# Minibinder substitutions against an RNA 2',3'-cyclic phosphodiesterase

The target was an RNA 2',3'-cyclic phosphodiesterase from Usitatibacter, or possibly one domain of it. Its site spanned strands and neighboring loops, mixing aromatic, polar and charged side chains.

Target sequence: MARLFFALRPSAPALAALAALGESLARQSGGRAVPAAKIHLTLAFLGEVEPQRVAMARGAADAVGSERFEARCDQVGSFRGAGVAWAGMSEMPAGLVRLAASLAARLRDAGFVLETRPFVPHLTLVRRVERAVPVTPIAPIAWTMEGFSLVESDLRSGRYVERGSWGGKQGTR

The starting design was a 65-residue minibinder that met this surface mainly through its first helix.

Starting sequence: PEFEEYDLSELNLDESMLLQFAIEEFFDGDDADEDDSSGRRYFYDDDGNEFIYDYRTRKLYKRKQ

The predicted pose of the binder on its target:
Amino acid sequence: MARLFFALRPSAPALAALAALGESLARQSGGRAVPAAKIHLTLAFLGEVEPQRVAMARGAADAVGSERFEARCDQVGSFRGAGVAWAGMSEMPAGLVRLAASLAARLRDAGFVLETRPFVPHLTLVRRVERAVPVTPIAPIAWTMEGFSLVESDLRSGRYVERGSWGGKQGTR
Amino acid sequence: PEFEEYDLSELNLDESMLLQFAIEEFFDGDDADEDDSSGRRYFYDDDGNEFIYDYRTRKLYKRKQ
């Protein structure tokens, strides 16, 4: 079984800003900052997938149209009961909503079972939070979404392994 | 029964976000070594309500009052 999810990864400058914000929030909250390499925005969670069905997940993503849009994190918050702090968006970009909906639809068409629940885009920055971080505006951290990835959580190494990418950087065009 | 099944379509935005965190902690390698071998994750909202998510069945349960 492979543990899979689809995610957006911030641009390198936005990722650096989010990681720095995470270090600051970790000090404030008593928590542990998420490593920069693991900071992401989850689009769809597949869970445990049989190896022979991974190609079906990629095929679903192949059918998702490419769209460029600005992602913009403008607030932070926490859930003390869950022990996490996050960066979020007070307004969701229409392109992000369309991407998540299209991906979910294509995955369901391919036979994947997805939980039907509200999509709330966020990036986890701190775990094991001990003290609450109130919902607070921040100087916005923004990037242009240029693609998304299929990611495997490798339990043996504890690392994320990319298993596919779509609409990724192609240089100037 | 101490817990009853909670309808995922009825989650508010905070609850949906909380469930996402619980799922990601189970499947994110950082928390895999904190291992709940039952395949279930307990978590609380800020009002003190207790939830159980079962990763095998993909069902959510909430503690009865």

All structures and binding effects below were model predictions, and experiments might show something different. Each variant was built on and compared with the parent sequence, meaning the best design up to that point.

## 1. E24Y and E25P

The binder bearing E24Y and E25P was predicted to stick to the target far worse than the parent sequence. In the binder's helix, Glu24 had hydrogen-bonded to target Thr42, while Glu25 only grazed target Ala82 and Arg127. The variant could not be placed reliably. Losing the hydrogen bond or disrupting the helix with proline could each have contributed.

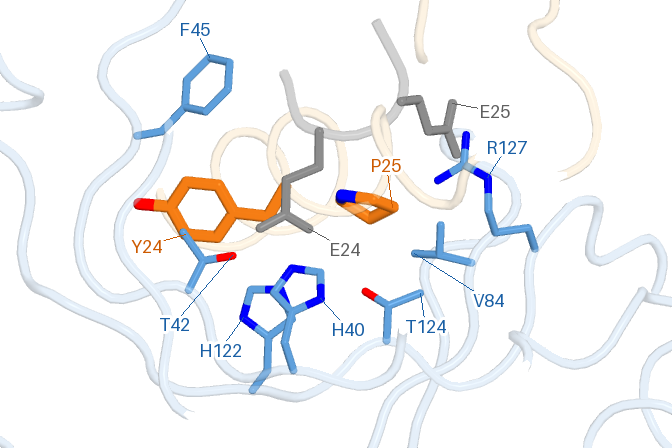
E24Y and E25P near target Thr42, His122 and Arg127, with old side chains gray, new ones orange and target residues blue. These views use one predicted model apiece and draw its polar contacts as dashes; only those that persist from model to model count as bonds in the text.

## 2. L18M and E24K

Relative to the parent sequence, L18M with E24K seemed to strongly disfavor complex formation in the model. Binder Leu18 had rested against target Phe79, and binder Glu24 had bonded to target Thr42. No dependable pose emerged. Lysine reverses the charge and cannot accept a hydrogen bond, a plausible cost, although this pair did not isolate it.

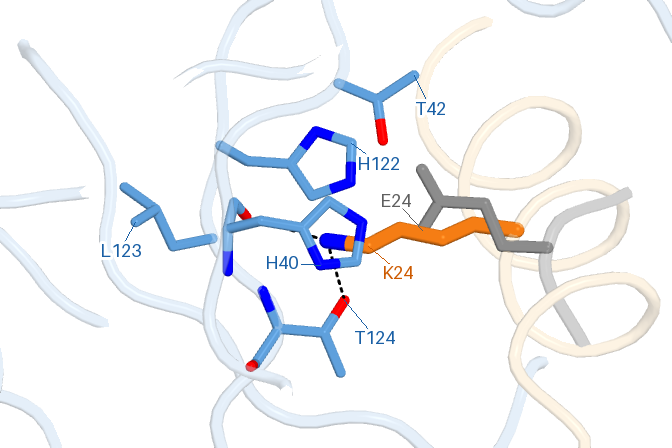
E24K beside target His40, Thr42, His122 and Thr124.

## 3. M17Y and E24Y

M17Y and E24Y were modeled together and appeared to impair binding severely. The binder's Met17 had fitted among target Phe79, Trp86, Val120 and His122. The variant's position was uncertain, but rigid tyrosine rings may have been too bulky both there and at the polar contact with target Thr42.

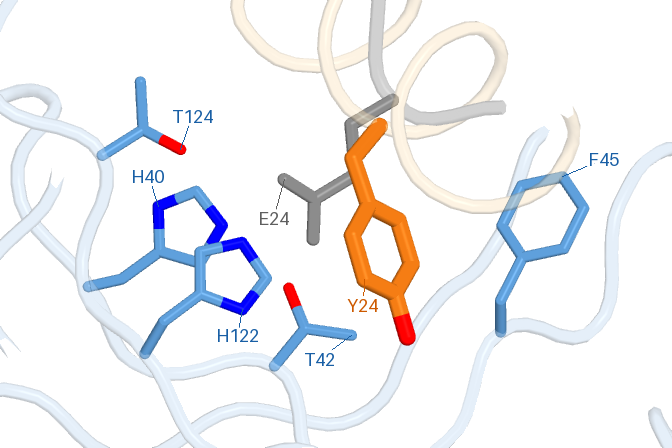
E24Y among target His40, Thr42, Phe45 and His122.

## 4. L18V and F21Q

Against the target, the form with L18V and F21Q was predicted to perform worse than the parent sequence. Binder Phe21 had lain against target Phe79, Val84, Trp86 and His122, sharing Phe79 with binder Leu18. The new contacts could not be established. Glutamine may have been too polar for this patch, and valine is both shorter than leucine and less suited to a helix.

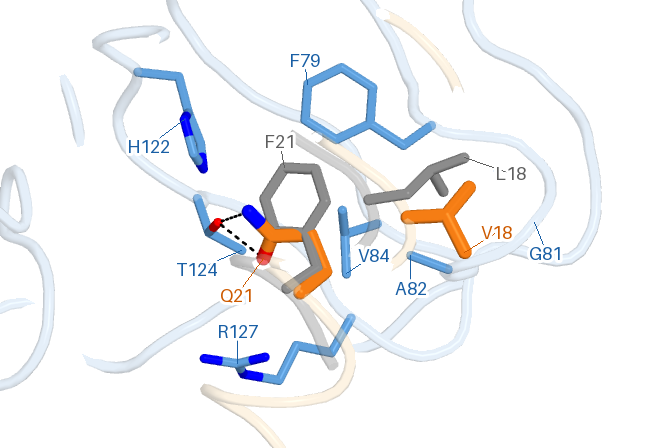
F21Q and L18V near target Phe79, Val84 and His122.

## 5. L13Y and F21Y

When introduced into this binder, L13Y and F21Y impaired predicted binding. Binder Tyr13 still touched target Val120, and binder Tyr21 kept the old ring's neighbors while adding a hydrogen bond to target Trp86. However, binder Ser16 lost its hydrogen bonds to target Arg117 and Pro118. The larger side chains may have shifted the helix, costing more than they gained.

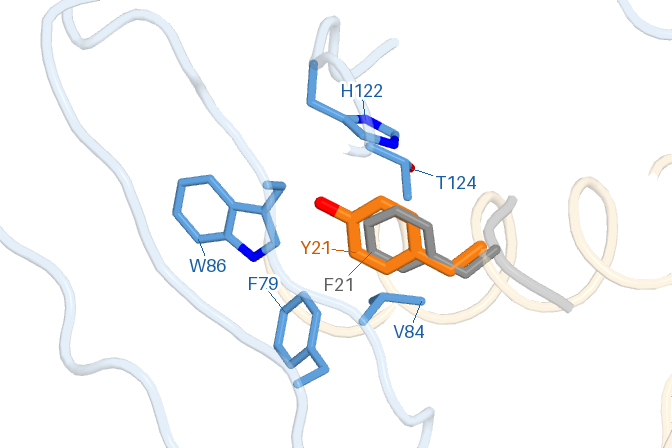
F21Y beside target Phe79, Val84, Trp86 and His122.

## 6. E34R

In terms of predicted binding, E34R was neither a gain nor a loss relative to the parent sequence. This binder loop position had no lasting contact with the target as either glutamate or arginine, which probably explained why reversing its charge mattered so little. The substitution was not kept.

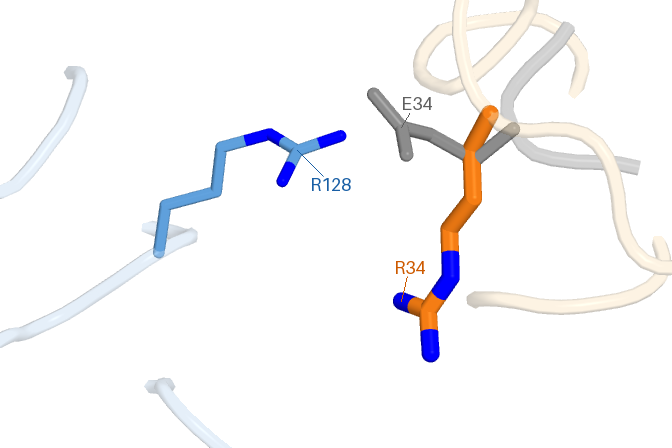
E34R shown with target Arg128.

## 7. S16D and Y44F

The binder carrying S16D and Y44F was expected to hold the target far less well than the parent sequence. The binder's helical Ser16 had hydrogen-bonded to target Arg117 and the backbone of target Pro118, whereas its strand residue Tyr44 only brushed target Gly81 and Ala82. No convincing bound arrangement was found. Aspartate cannot replace serine as a donor to a backbone carbonyl, which suggested a cause without excluding Y44F.

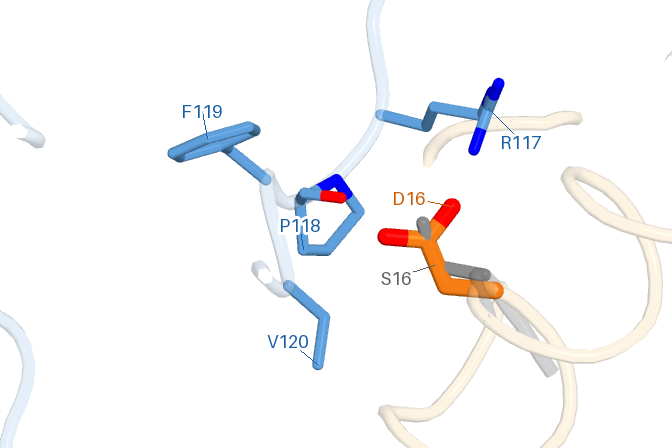
S16D, with the variant laid onto the parent's pose, beside target Arg117, Pro118 and Val120.

## 8. L13A and D46A

Compared with the parent sequence, L13A with D46A seemed to leave modeled complex formation unaffected. Binder Ala13 still reached target Val120, while loop residue Ala46 gave up aspartate's hydrogen bond to the backbone of target Arg80. Neither original side chain appeared essential, and the starting design remained the parent.

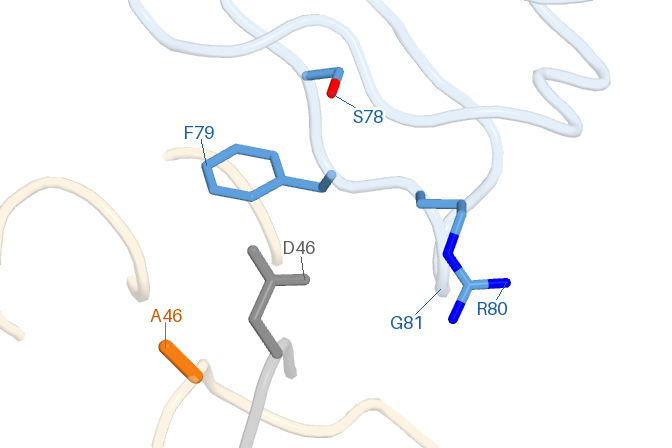
D46A near target Phe79, Arg80 and Gly81.

## 9. F27L

The substitution modeled here was F27L, and it appeared to enhance binding. Near the end of the binder's helix, Phe27 had contacted target Arg3, Phe45, Gly47 and Glu48. Leucine instead settled against target Phe5 and Phe45, preserving the backbone hydrogen bond to target Ser153.

Nearby, binder Phe26 gained contact with target Phe45, binder Gln20 bonded to target Thr42, and binder Glu24 switched from that threonine to target Thr124. The smaller hydrophobic side chain may have let the helix seat better on the target's strands. This variant became the parent sequence.

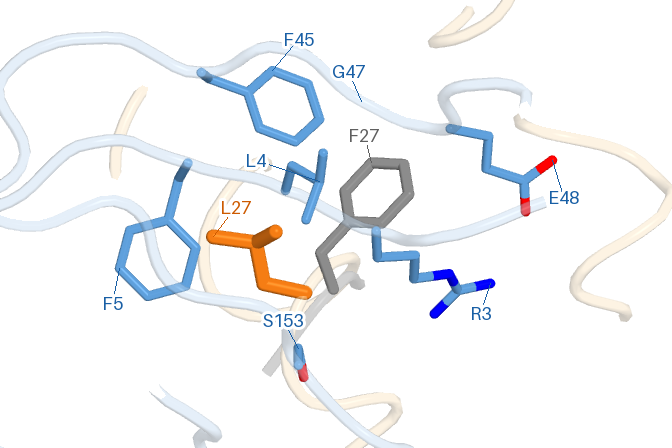
F27L among target Arg3, Phe5, Phe45 and Ser153.

## 10. L8P and F21I

The form with L8P and F21I performed better against the target than the parent sequence in the predictions. In a binder loop, Pro8 touched target Glu115 as leucine had. Binder Phe21, which in this parent lay against target Ala82 and Val84, gave way to an isoleucine against target Phe79 and Val84. Target Thr42 again bonded to binder Glu24 in place of Gln20.

A compact nonpolar side chain may have suited the patch, or proline may have steadied the loop. Their effects were not separated, and both were carried forward.

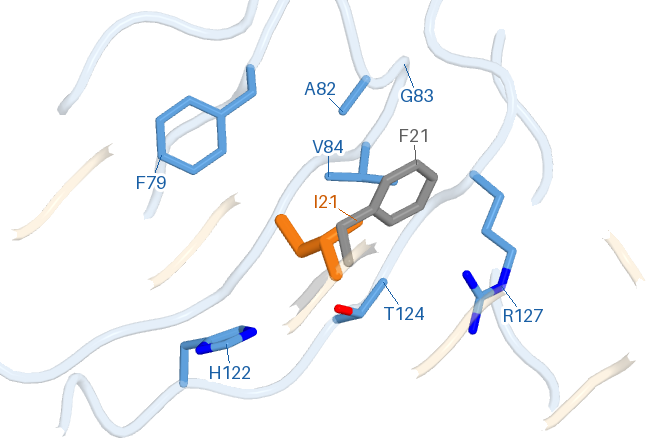
F21I beside target Phe79, Ala82 and Val84.

## 11. E24Q and F26L

Introduced together, E24Q and F26L improved computed binding. Binder Glu24 had hydrogen-bonded to target Thr42 and Thr124; glutamine bonded to target His40, Thr42 and Tyr160 and leaned on Phe45. Binder Leu26 kept a backbone hydrogen bond to target Arg3 but lost the ring's packing against target Arg3, Phe45 and Glu48. Binder Gln20 gained packing against target Phe45 and Arg117.

Glutamine retains glutamate's reach but is neutral and can both donate and accept hydrogen bonds, which may have suited this polar cluster. Neither substitution was tested alone, and both entered the parent sequence.

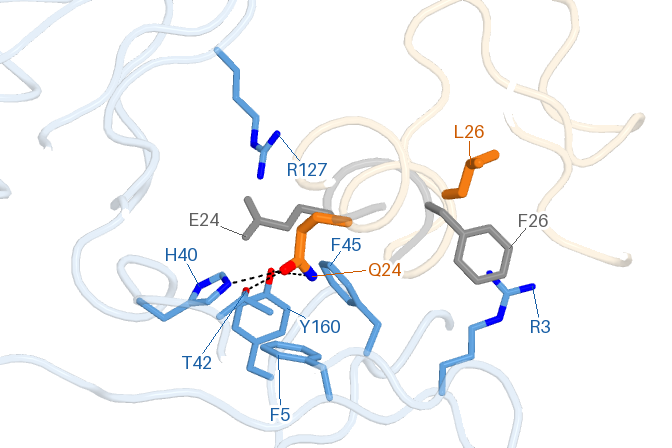
E24Q and F26L with target Arg3, His40, Thr42, Phe45 and Tyr160.

## 12. D14A and D28P

For predicted binding, D14A with D28P was a large step backward from the parent sequence. Binder Asp14 had touched target Phe79, and binder Asp28 had hydrogen-bonded to target Ser153 and Tyr160. The variant had no trustworthy pose. Proline would remove that polar side chain and could distort the helix end, though D14A may also have contributed.

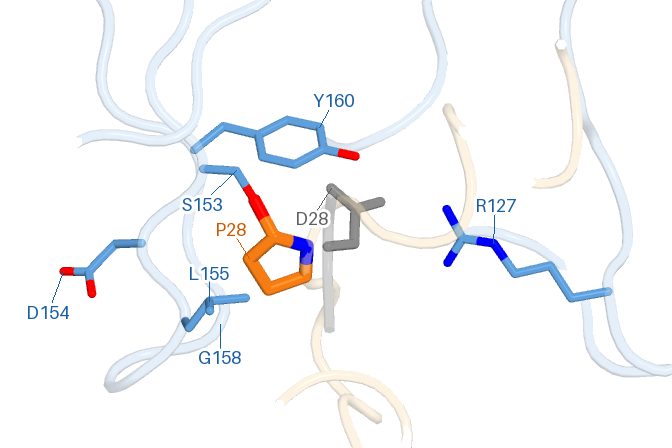
D28P near target Arg127, Ser153 and Tyr160.

## 13. D30E and Y55L

The binder bearing D30E and Y55L was predicted to stick about as well as the parent sequence. Both positions lay in binder loops. Asp30 had scarcely reached target Arg127, whereas the longer glutamate formed a salt bridge with it; Leu55 preserved tyrosine's contact with target Glu48. The added bridge brought no evident net benefit, and neither substitution was retained.

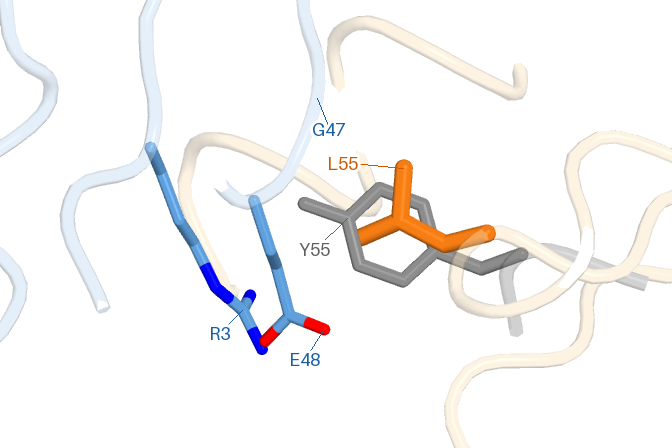
Y55L beside target Arg3, Gly47 and Glu48.

## 14. L18M

Relative to the parent sequence, L18M seemed to make no real difference to computed complex formation. Binder Met18 maintained leucine's contact with target Phe79 and also reached target Ala82, while other contacts came and went elsewhere. A similarly sized hydrophobic residue apparently served equally well, and leucine stayed.

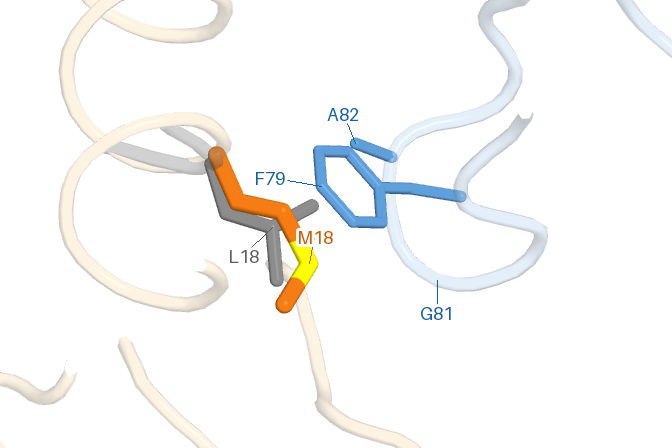
L18M near target Phe79, Gly81 and Ala82.

## 15. L18A

When L18A was modeled, it appeared to impair binding. Alanine still touched target Phe79, but binder Met17 and Ile21 both lost contact with that ring. Together with the tolerance for methionine, this suggested that bulk at binder position 18 supported the surrounding hydrophobic cluster. The parent sequence was unchanged.

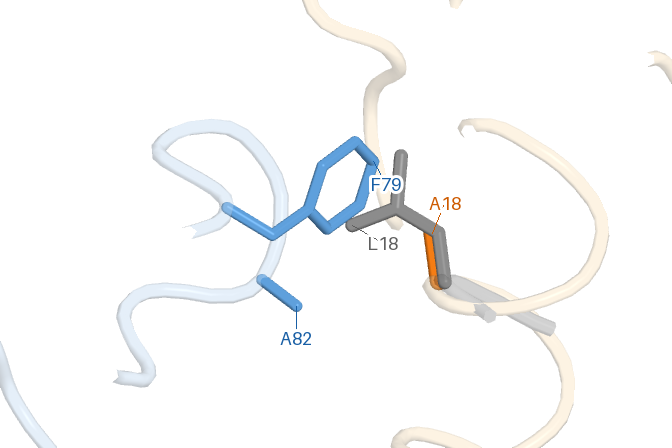
L18A beside target Phe79 and Ala82.

## 16. Q20M

Against the target, the Q20M form was predicted to perform on a par with the parent sequence. Methionine matched glutamine's packing against target Phe45, Arg117 and His122 but lacked its hydrogen bond to Arg117. Filling the space thus seemed to matter more than that bond at this helix position. Glutamine was retained.

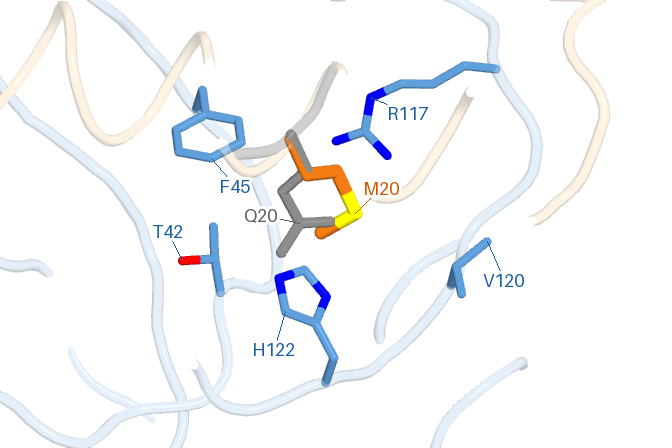
Q20M among target Phe45, Arg117 and His122.

## The resulting design

The best design was variant 11, carrying L8P, F21I, E24Q, F26L and F27L. It was predicted to bind far better than the starting design, with a confidently modeled interface.

Final sequence: PEFEEYDPSELNLDESMLLQIAIQELLDGDDADEDDSSGRRYFYDDDGNEFIYDYRTRKLYKRKQ

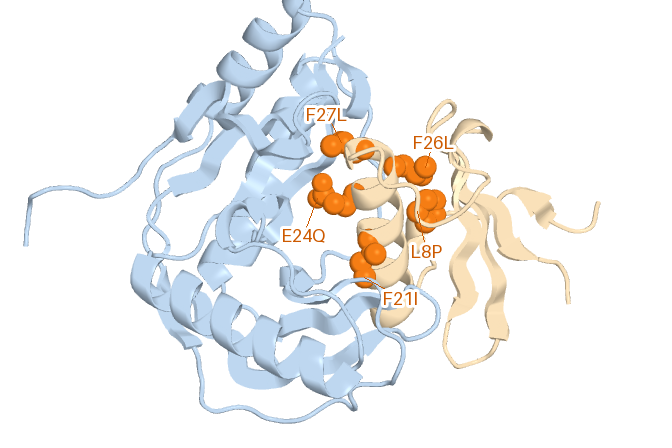
The whole final complex, with the target pale blue, the binder pale orange and side chains that differ from the start as orange spheres.

## What the predictions favored

The predictions favored a helix matched to distinct hydrophobic and polar patches. Binder Met17, Leu18 and Ile21 gathered around target Phe79, with leucine or methionine preferred over alanine at position 18. Binder Leu27 suited the surface near target Phe5 better than phenylalanine, the only gain traced to a single substitution. Binder position 20 accepted either glutamine or methionine.

The favored polar contacts joined binder Ser16 to the backbone of target Pro118, binder Gln24 to target His40, Thr42 and Tyr160, and binder Asp28 to target Ser153 and Tyr160. Outside the helix, binder Tyr53 and Arg58 held target Glu115 but were never varied, while changes at binder loop positions 30, 34, 46 and 55 had little net effect.

Judging from paired substitutions, and so less certainly, the choices to avoid in the binder were proline within the helix, tyrosine or lysine at position 24, aspartate at 16, tyrosine at 17, and glutamine or tyrosine at 21.